Q: The target is a MADF domain-containing protein from Acropora cervicornis: MNWTEDKDILLLKEMGGQGIFHYKAGSRERGAIWQVIASNLTCHKDLFEVTARGVRDRFMLLSRRYKLKTSRELKGSGTGGEELTEYEILIEDMIVLSEESDKKAE

The starting minibinder is: QIEITISVMKAPLDDENPEDDVLLVLISVDEVEVDDEGNEEFYDPPYKYTIYVIPADISPKALKKFIKKAKKRAKKTLKKLLQ

Structure prediction before any mutation:
């Protein structure tokens, strides 16, 4: 299984389209949505086979990687004119939704 | 049934300082059930998970040893949670 940035973008777009974080953390419904996401990605023509737990775990890794990189950039802040890539926009949006969903589960 | 999954991702944290690169090692512990159609049923977030952050220049032998230890630790934690 070979993830690329293009495949990560597809994952994040599918997550947004399915509204994964509308569903309560820890619920069976949210687990079932990961299955829909994995099935849709697997059916995509440029394809790689993924499992529901595989795509869930990929997002967890992408989220942590992004948080580590942005934490370092904040400490070294001063780069003006920085534009977010499509990937960065998507991952930031999904991280925000994920954290908001987790707060509501409490 | 209990499934433990290990995933590794290299994280380049600063393009100007590749010596700062890390590996993210995710250990996921799931209670998985299979439905009538063969689909896995599980929870999100996983029952238990840990993301280790280690230097990317770790040797392949040391990485294999680290992962083996992390997997054993996850099994031990799981036994406590299921009691």
């Amino acid at each position: 299984m070979n993830w690329t940035e293009d495949k990560d973008i597809l994952l994040l777009k599918e997550m947004g389209g399915q509204g994964i974080f509308h569903y309560k953390a820890g619920s069976r419904e949210r687990g079932a949505i990961w299955q829909v996401i994995a099935s849709n990605l697997t059916c995509h023509k440029d394809l790689f086979e993924v499992t529901a737990r595989g795509v869930r775990d990929r997002f967890m890794l992408l989220s942590r990687r992004y948080k580590l990189k942005t934490s370092r950039e904040l400490k070294g802040s001063g780069t003006g004119g920085e534009e977010l890539t499509e990937y960065e926009i998507l991952i930031e949006d999904m991280i925000v939704l994920s954290e908001e969903s987790d707060k509501k589960a409490e | 049934q209990i499934e433990i999954t290990i995933s590794v991702m290299k994280a380049p944290l600063d393009d100007e300082n590749p010596e700062d690169d890390v590996l993210l090692v995710l250990i996921s512990v799931d209670e998985v059930e299979v439905d009538d159609e063969g689909n896995e049923e599980f929870y999100d977030p996983p029952y238990k998970y840990t993301i280790y952050v280690i230097p990317a220049d770790i040797s392949p032998k040391a990485l294999k040893k680290f992962i083996k230890k992390a997997k054993k630790r996850a099994k031990k934690t799981l036994k406590k949670l299921l009691q």

A: All structures and outcomes here are computed predictions about the interface, not measurements.

Q: The first round makes binder swaps p.Glu40Val, p.Phe42Gly, p.Asp44Ser and p.Pro46Asn. The old residues touch target Gly26, Arg30, Trp34, Ala52, Arg53, Arg56 and Met60. What happens to the bound state?

A: Its predicted stability is about unchanged, and the start remains the running best. None of the replacements keeps a steady contact. Binder Tyr47 now meets target Arg56, but that hardly explains why so much loss is tolerated.

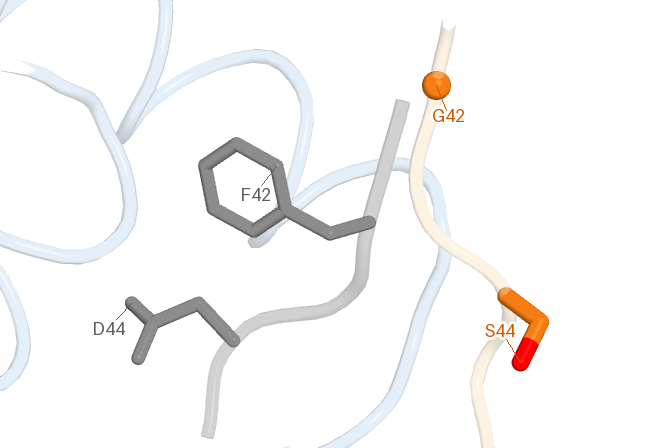
Swaps p.Asp44Ser and p.Phe42Gly, with the old binder overlaid on the new pose: old side chains are gray, new ones orange, and target residues, blue elsewhere, too distant to draw. Here and below, any dashes link polar atoms that lie close in one sampled model; the text follows the consensus of the predictions, so the two can differ.

Q: Next come p.Ser28Phe, p.Val32Trp, p.Ile51Trp and p.Val53Gln. Binder Ser28 hydrogen-bonds to target Asp57, while the others touch or graze target Arg53, Arg64 and Leu68. True or false: binding stays about equal?

A: False; predicted binding is far worse. The larger side chains all touch the target, but binder Leu26 loses target Asp57 and Leu61, suggesting crowding.

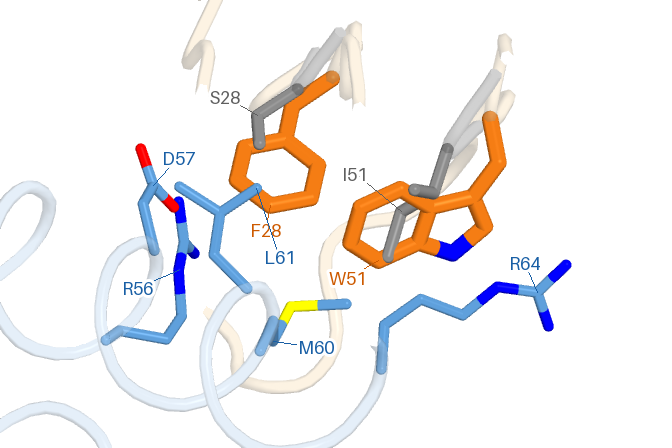
Swaps p.Ile51Trp and p.Ser28Phe beside target Asp57, Met60, Leu61 and Arg64.

Q: Is p.Phe42Val with p.Thr50Ile better, worse or the same? Binder Phe42 rests against target Trp34, Ala52, Arg53 and Arg56; binder Thr50 has no lasting contact.

A: Better, by prediction, and this becomes the running best. Val42 meets target Gly31, Gln35, Ala52 and Arg53. It may fit more easily, though Ile50, still off the interface, could contribute.

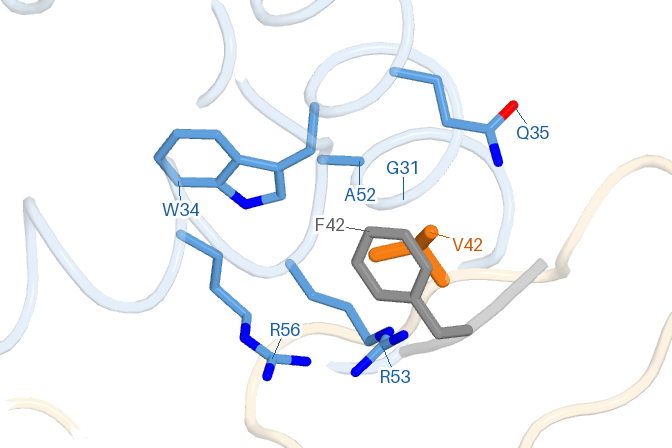
Swap p.Phe42Val among target Gly31, Trp34, Gln35, Ala52 and Arg53.

Q: Does p.Asp14Glu with p.Pro46Lys lose affinity? Binder Asp14 grazes target Arg72, and binder Pro46 lies against target Arg56 and Met60.

A: Yes, predicted affinity falls. Neither replacement holds a contact, and binder Tyr43 loses its backbone hydrogen bond to target Arg56. Proline's rigidity may help shape that loop.

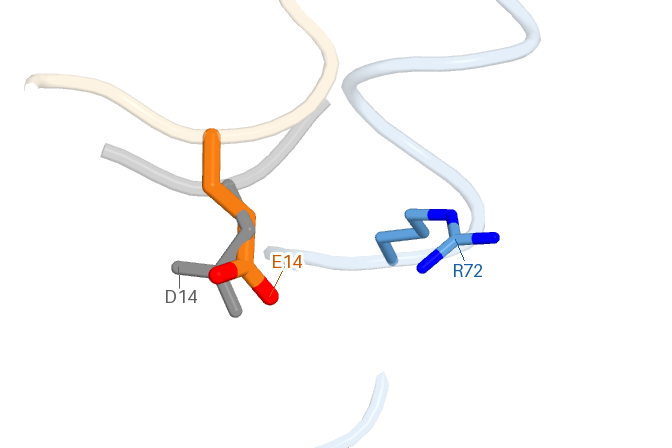
Swap p.Asp14Glu near target Arg72.

Q: How do p.Met9Phe, p.Asp15Leu, p.Leu26Phe and p.Asp44Lys affect the complex? Binder Met9 and Leu26 both meet target Leu61, Asp15 brushes target Lys69, and Asp44 bonds to target Gly26, Arg30 and Trp34.

A: It is predicted to be greatly destabilised, with no reliable placement of the binder. Lysine might repel target Arg30, but no swap is isolated.

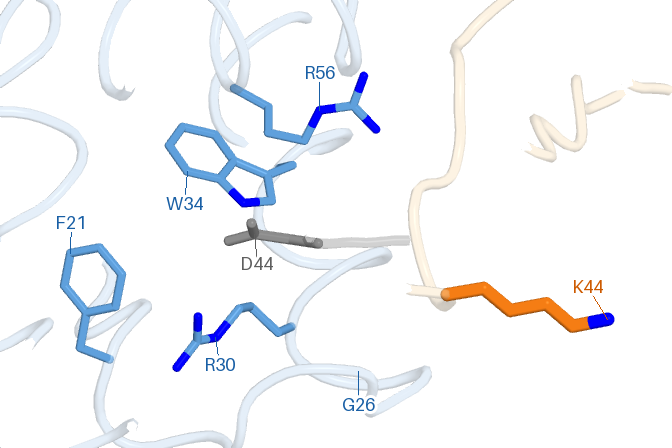
Swap p.Asp44Lys, overlaid on the earlier pose, near target Arg30, Trp34 and Arg56.

Q: Take p.Met9Phe with p.Pro46Ile. Binder Met9 lies along target Arg58, Leu61, Leu62 and Arg65, and Pro46 against target Arg56 and Met60. Is it true that binding is unchanged?

A: No, modelled binding is far worse. Phe9 misses target Leu62, Ile46 makes no stable contact, and binder Leu26 loses target Met60. A rigid ring may fit less well than flexible methionine, or the loop may shift.

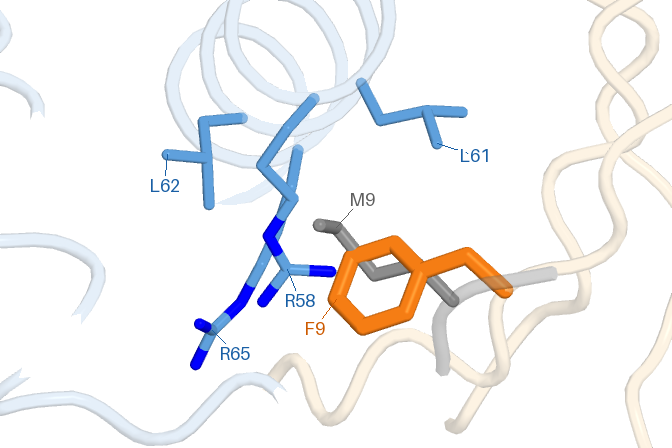
Swap p.Met9Phe among target Arg58, Leu61, Leu62 and Arg65.

Q: How do p.Ser7Ile, p.Ser28Thr, p.Glu41Ile and p.Lys48Tyr compare with the running best? Binder Ser7 grazes target Asp57 and Leu61, Ser28 hydrogen-bonds to that aspartate, Glu41 brushes target Arg28, and Lys48 has no regular partner.

A: They are predicted to bind better, and all are carried forward. Ile7 settles against target Asp57 and Leu61, Ile41 against target Arg28, and binder Val53 against target Leu68. Thr28 touches only lightly, and Tyr48 stays unengaged. Added nonpolar packing plausibly outweighs the lost hydrogen bond.

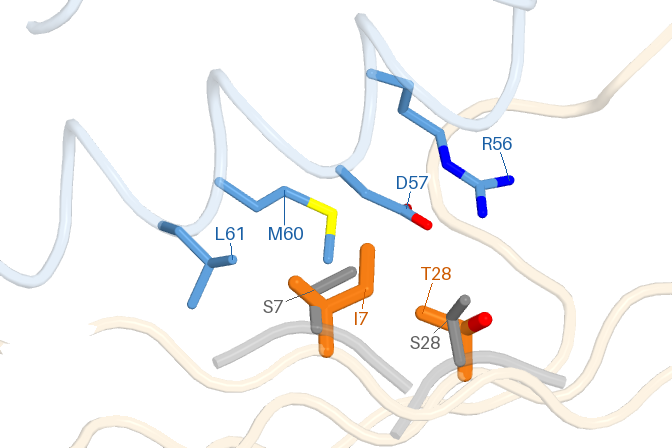
Swaps p.Ser7Ile and p.Ser28Thr beside target Arg56, Asp57, Met60 and Leu61.

Q: Do p.Met9Leu and p.Asp44Lys cost affinity? The methionine touches target Arg58, Leu61 and Arg65; the aspartate salt-bridges target Arg30.

A: Yes, expected affinity drops sharply, and no dependable pose emerges. Reversing a charge beside arginine is a plausible cause, though Leu9 may share the blame.

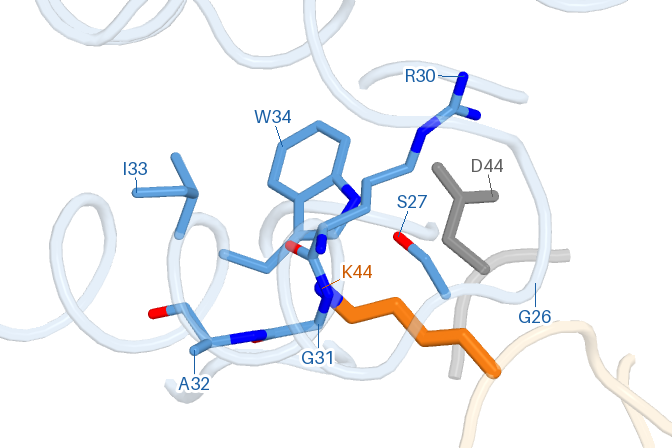
Swap p.Asp44Lys, overlaid on the earlier pose, near target Gly26, Arg30 and Trp34.

Q: What do p.Met9Glu and p.Phe66Ile do to the bound state? Binder Met9 has those same partners, while Phe66, in the binder's helix, has no steady target contact.

A: They are predicted to destabilise it. Glu9 forms salt bridges with target Arg58 and Arg65 but leaves target Leu61, and binder Leu13, Leu24 and Asp30 lose contacts. Charge pairing may not repay lost packing, and Ile66 could disturb the fold.

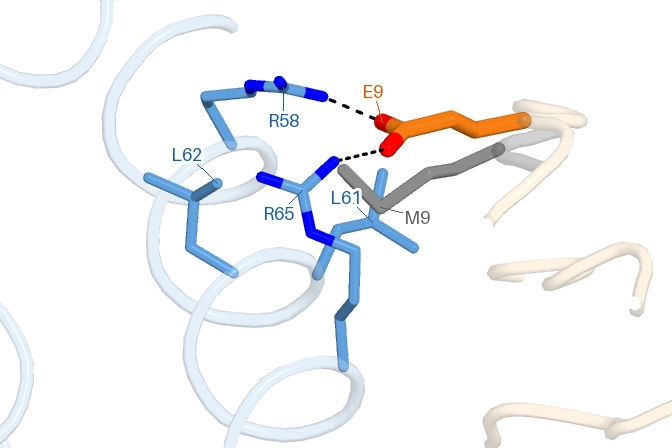
Swap p.Met9Glu among target Arg58, Leu61 and Arg65.

Q: Now p.Glu3Arg, p.Asp15His, p.Asp44Ser and p.Val53Thr. The old acids pair with target Arg53, Lys69 and Arg30 respectively; the valine touches target Leu68. About equal binding, true or false?

A: False; computed binding is far worse, with the pose uncertain. Ser44 is tolerated in the first round's combination, so the wider loss of charge pairing may matter here.

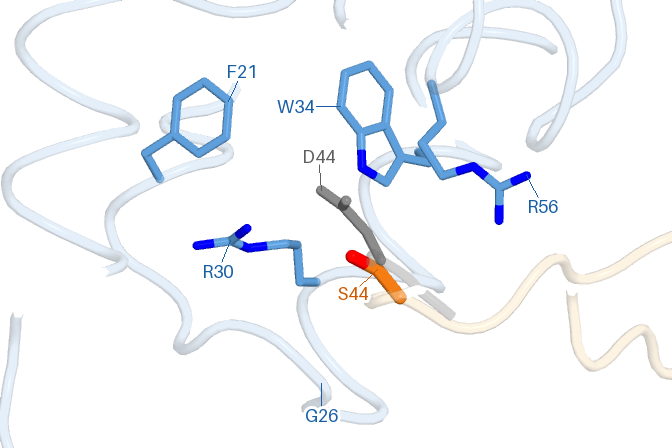
Swap p.Asp44Ser, overlaid on the earlier pose, near target Arg30, Trp34 and Arg56.

Q: Better, worse or the same for p.Leu26Phe with p.Pro46Glu? The leucine covers target Asp57, Met60 and Leu61, and the proline target Arg56 and Met60.

A: Far worse, as modelled. Phe26 keeps the same partners, but Glu46 holds none, and binder Asp30 loses its salt bridge to target Arg53. Extra bulk or a looser loop could be responsible.

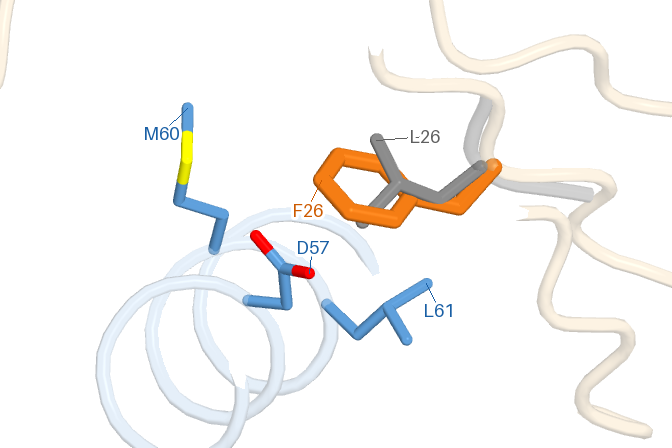
Swap p.Leu26Phe beside target Asp57, Met60 and Leu61.

Q: Is affinity lost with p.Ala11Gln, p.Asp14Met, p.Glu40Arg and p.Asp44Leu? The alanine touches target Arg65; the acids pair with target Arg72, Arg53 and Arg30.

A: Yes, the predicted loss is large, and the binder cannot be placed confidently. Stripping acids probably spoils its match to this positively charged surface.

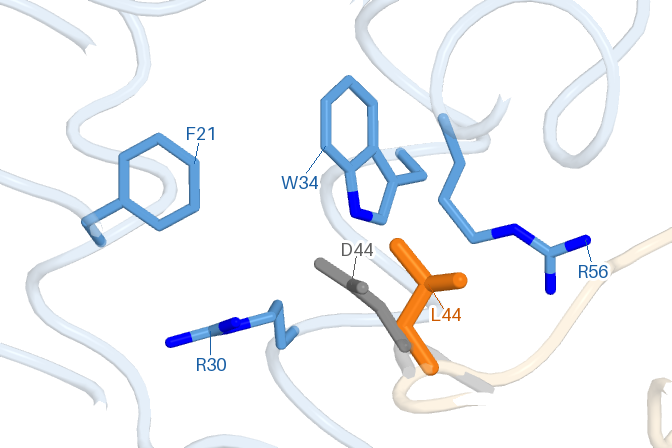
Swap p.Asp44Leu, overlaid on the earlier pose, near target Arg30, Trp34 and Arg56.

Q: How does the complex respond to p.Val32Tyr and p.Val42Leu? Binder Val32 skims target Arg53, and Val42 sits against target Ala52 and Arg53.

A: It is destabilised in the prediction. Tyr32 still only skims, while Leu42 adds target Trp34 and Arg56, and binder Leu26 loses target Met60. Leucine restores the original phenylalanine's contacts, hinting that a smaller residue suits this spot.

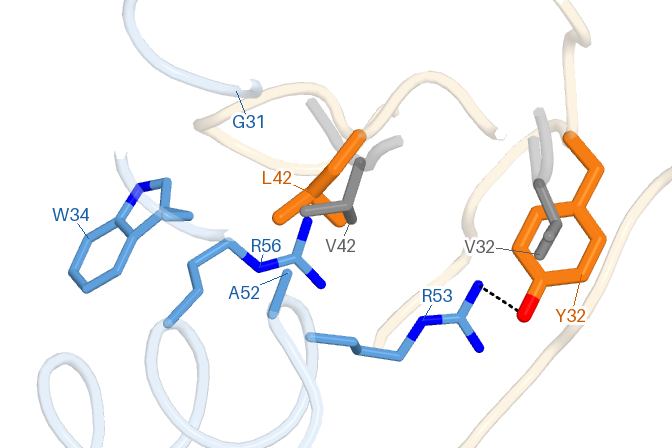
Swaps p.Val42Leu and p.Val32Tyr near target Trp34, Ala52, Arg53 and Arg56.

Q: Consider p.Asp14Glu and p.Leu24Trp. The aspartate pairs with target Arg72; the leucine nestles among target Leu61, Arg64 and Arg65. Is it true that they match the running best?

A: No, predicted binding is far worse. Glu14 keeps the salt bridge, but Trp24 trades target Leu61 for Leu68, and binder Ile7, Met9 and Asp20 lose packing. The large ring probably displaces its neighbours.

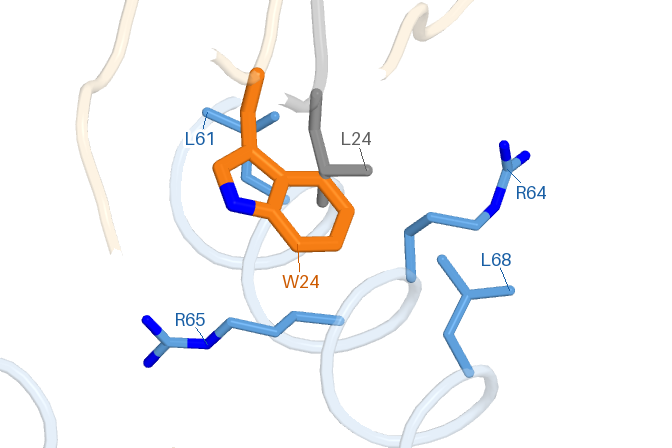
Swap p.Leu24Trp among target Leu61, Arg64, Arg65 and Leu68.

Q: Where do p.Pro12Ile, p.Leu13Ile, p.Asp30Gly and p.Glu40Arg stand? The proline brushes target Lys69, the leucine meets target Leu68, and both acids pair with target Arg53, the aspartate also with target Arg56.

A: Far worse by prediction, without a trustworthy pose. Removing both acids and adding a positive charge near target Arg53 may explain it.

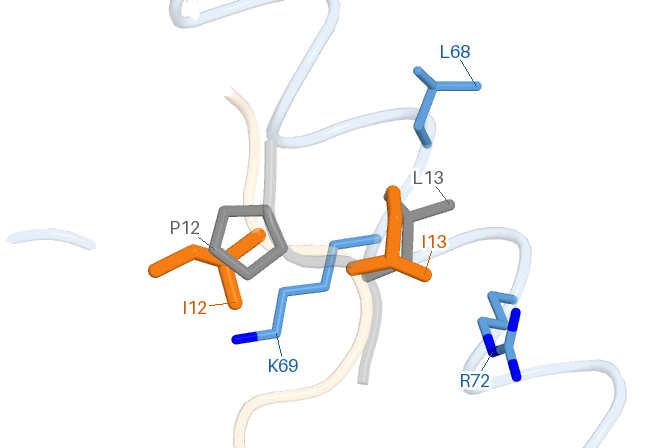
Swaps p.Leu13Ile and p.Pro12Ile, overlaid on the earlier pose, near target Leu68, Lys69 and Arg72.

Q: Does affinity fall with p.Ile7Lys, p.Thr28Arg, p.Asp44Asn and p.Ile51Glu? Binder Ile7 touches target Asp57 and Leu61, Thr28 grazes target Asp57, Asp44 pairs with target Arg30, and Ile51 meets target Arg64.

A: Yes, computed affinity falls steeply, and the pose is unresolved. Burying new charges in the packed region is likely costly.

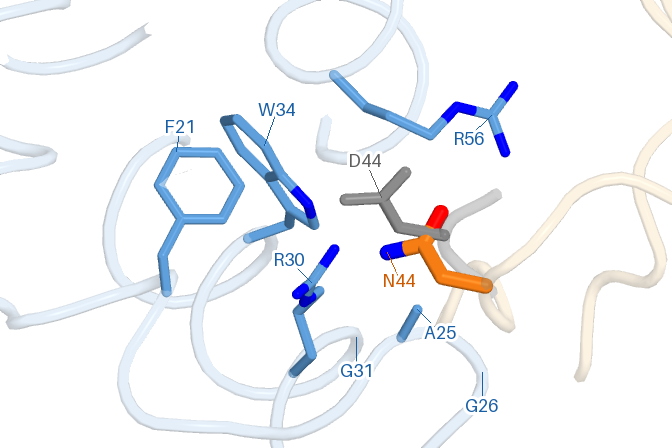
Swap p.Asp44Asn, overlaid on the earlier pose, near target Gly26, Arg30 and Trp34.

Q: Which design is best overall?

A: The one carrying p.Ser7Ile, p.Ser28Thr, p.Glu41Ile, p.Phe42Val, p.Lys48Tyr and p.Thr50Ile. It is predicted to bind far better than the start, with a confidently modelled interface: QIEITIIVMKAPLDDENPEDDVLLVLITVDEVEVDDEGNEIVYDPPYYYIIYVIPADISPKALKKFIKKAKKRAKKTLKKLLQ

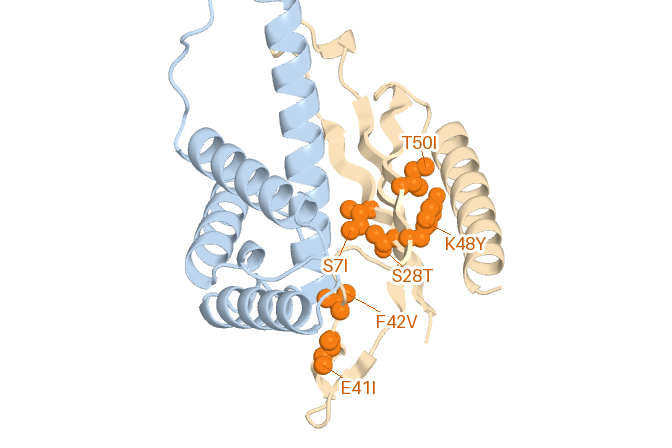
The final complex, with the target pale blue, the binder pale orange and changed side chains as orange spheres.

Q: What does this target want from a binder?

A: The predictions favor medium-sized nonpolar side chains on the binder's strands, namely Ile7, Met9, Leu24, Leu26 and Ile51, covering the target helix around Met60, Leu61 and Arg64. Around them, they favor acids: binder Glu3, Asp30 and Glu40 for target Arg53, binder Asp14, Asp15 and Asp20 for target Lys69 and Arg72, and binder Asp44 for target Arg30. In the binder's loop, they lean toward small Val42 and rigid Pro46.

They disfavor aromatic bulk at binder positions 9, 24, 26, 28 and 51, charges replacing nonpolar packing, and positive residues facing the target's arginines. Because the swaps come in groups, each preference is an inference, and one combination gives up binder Glu40, Asp44 and Pro46 at no clear predicted cost.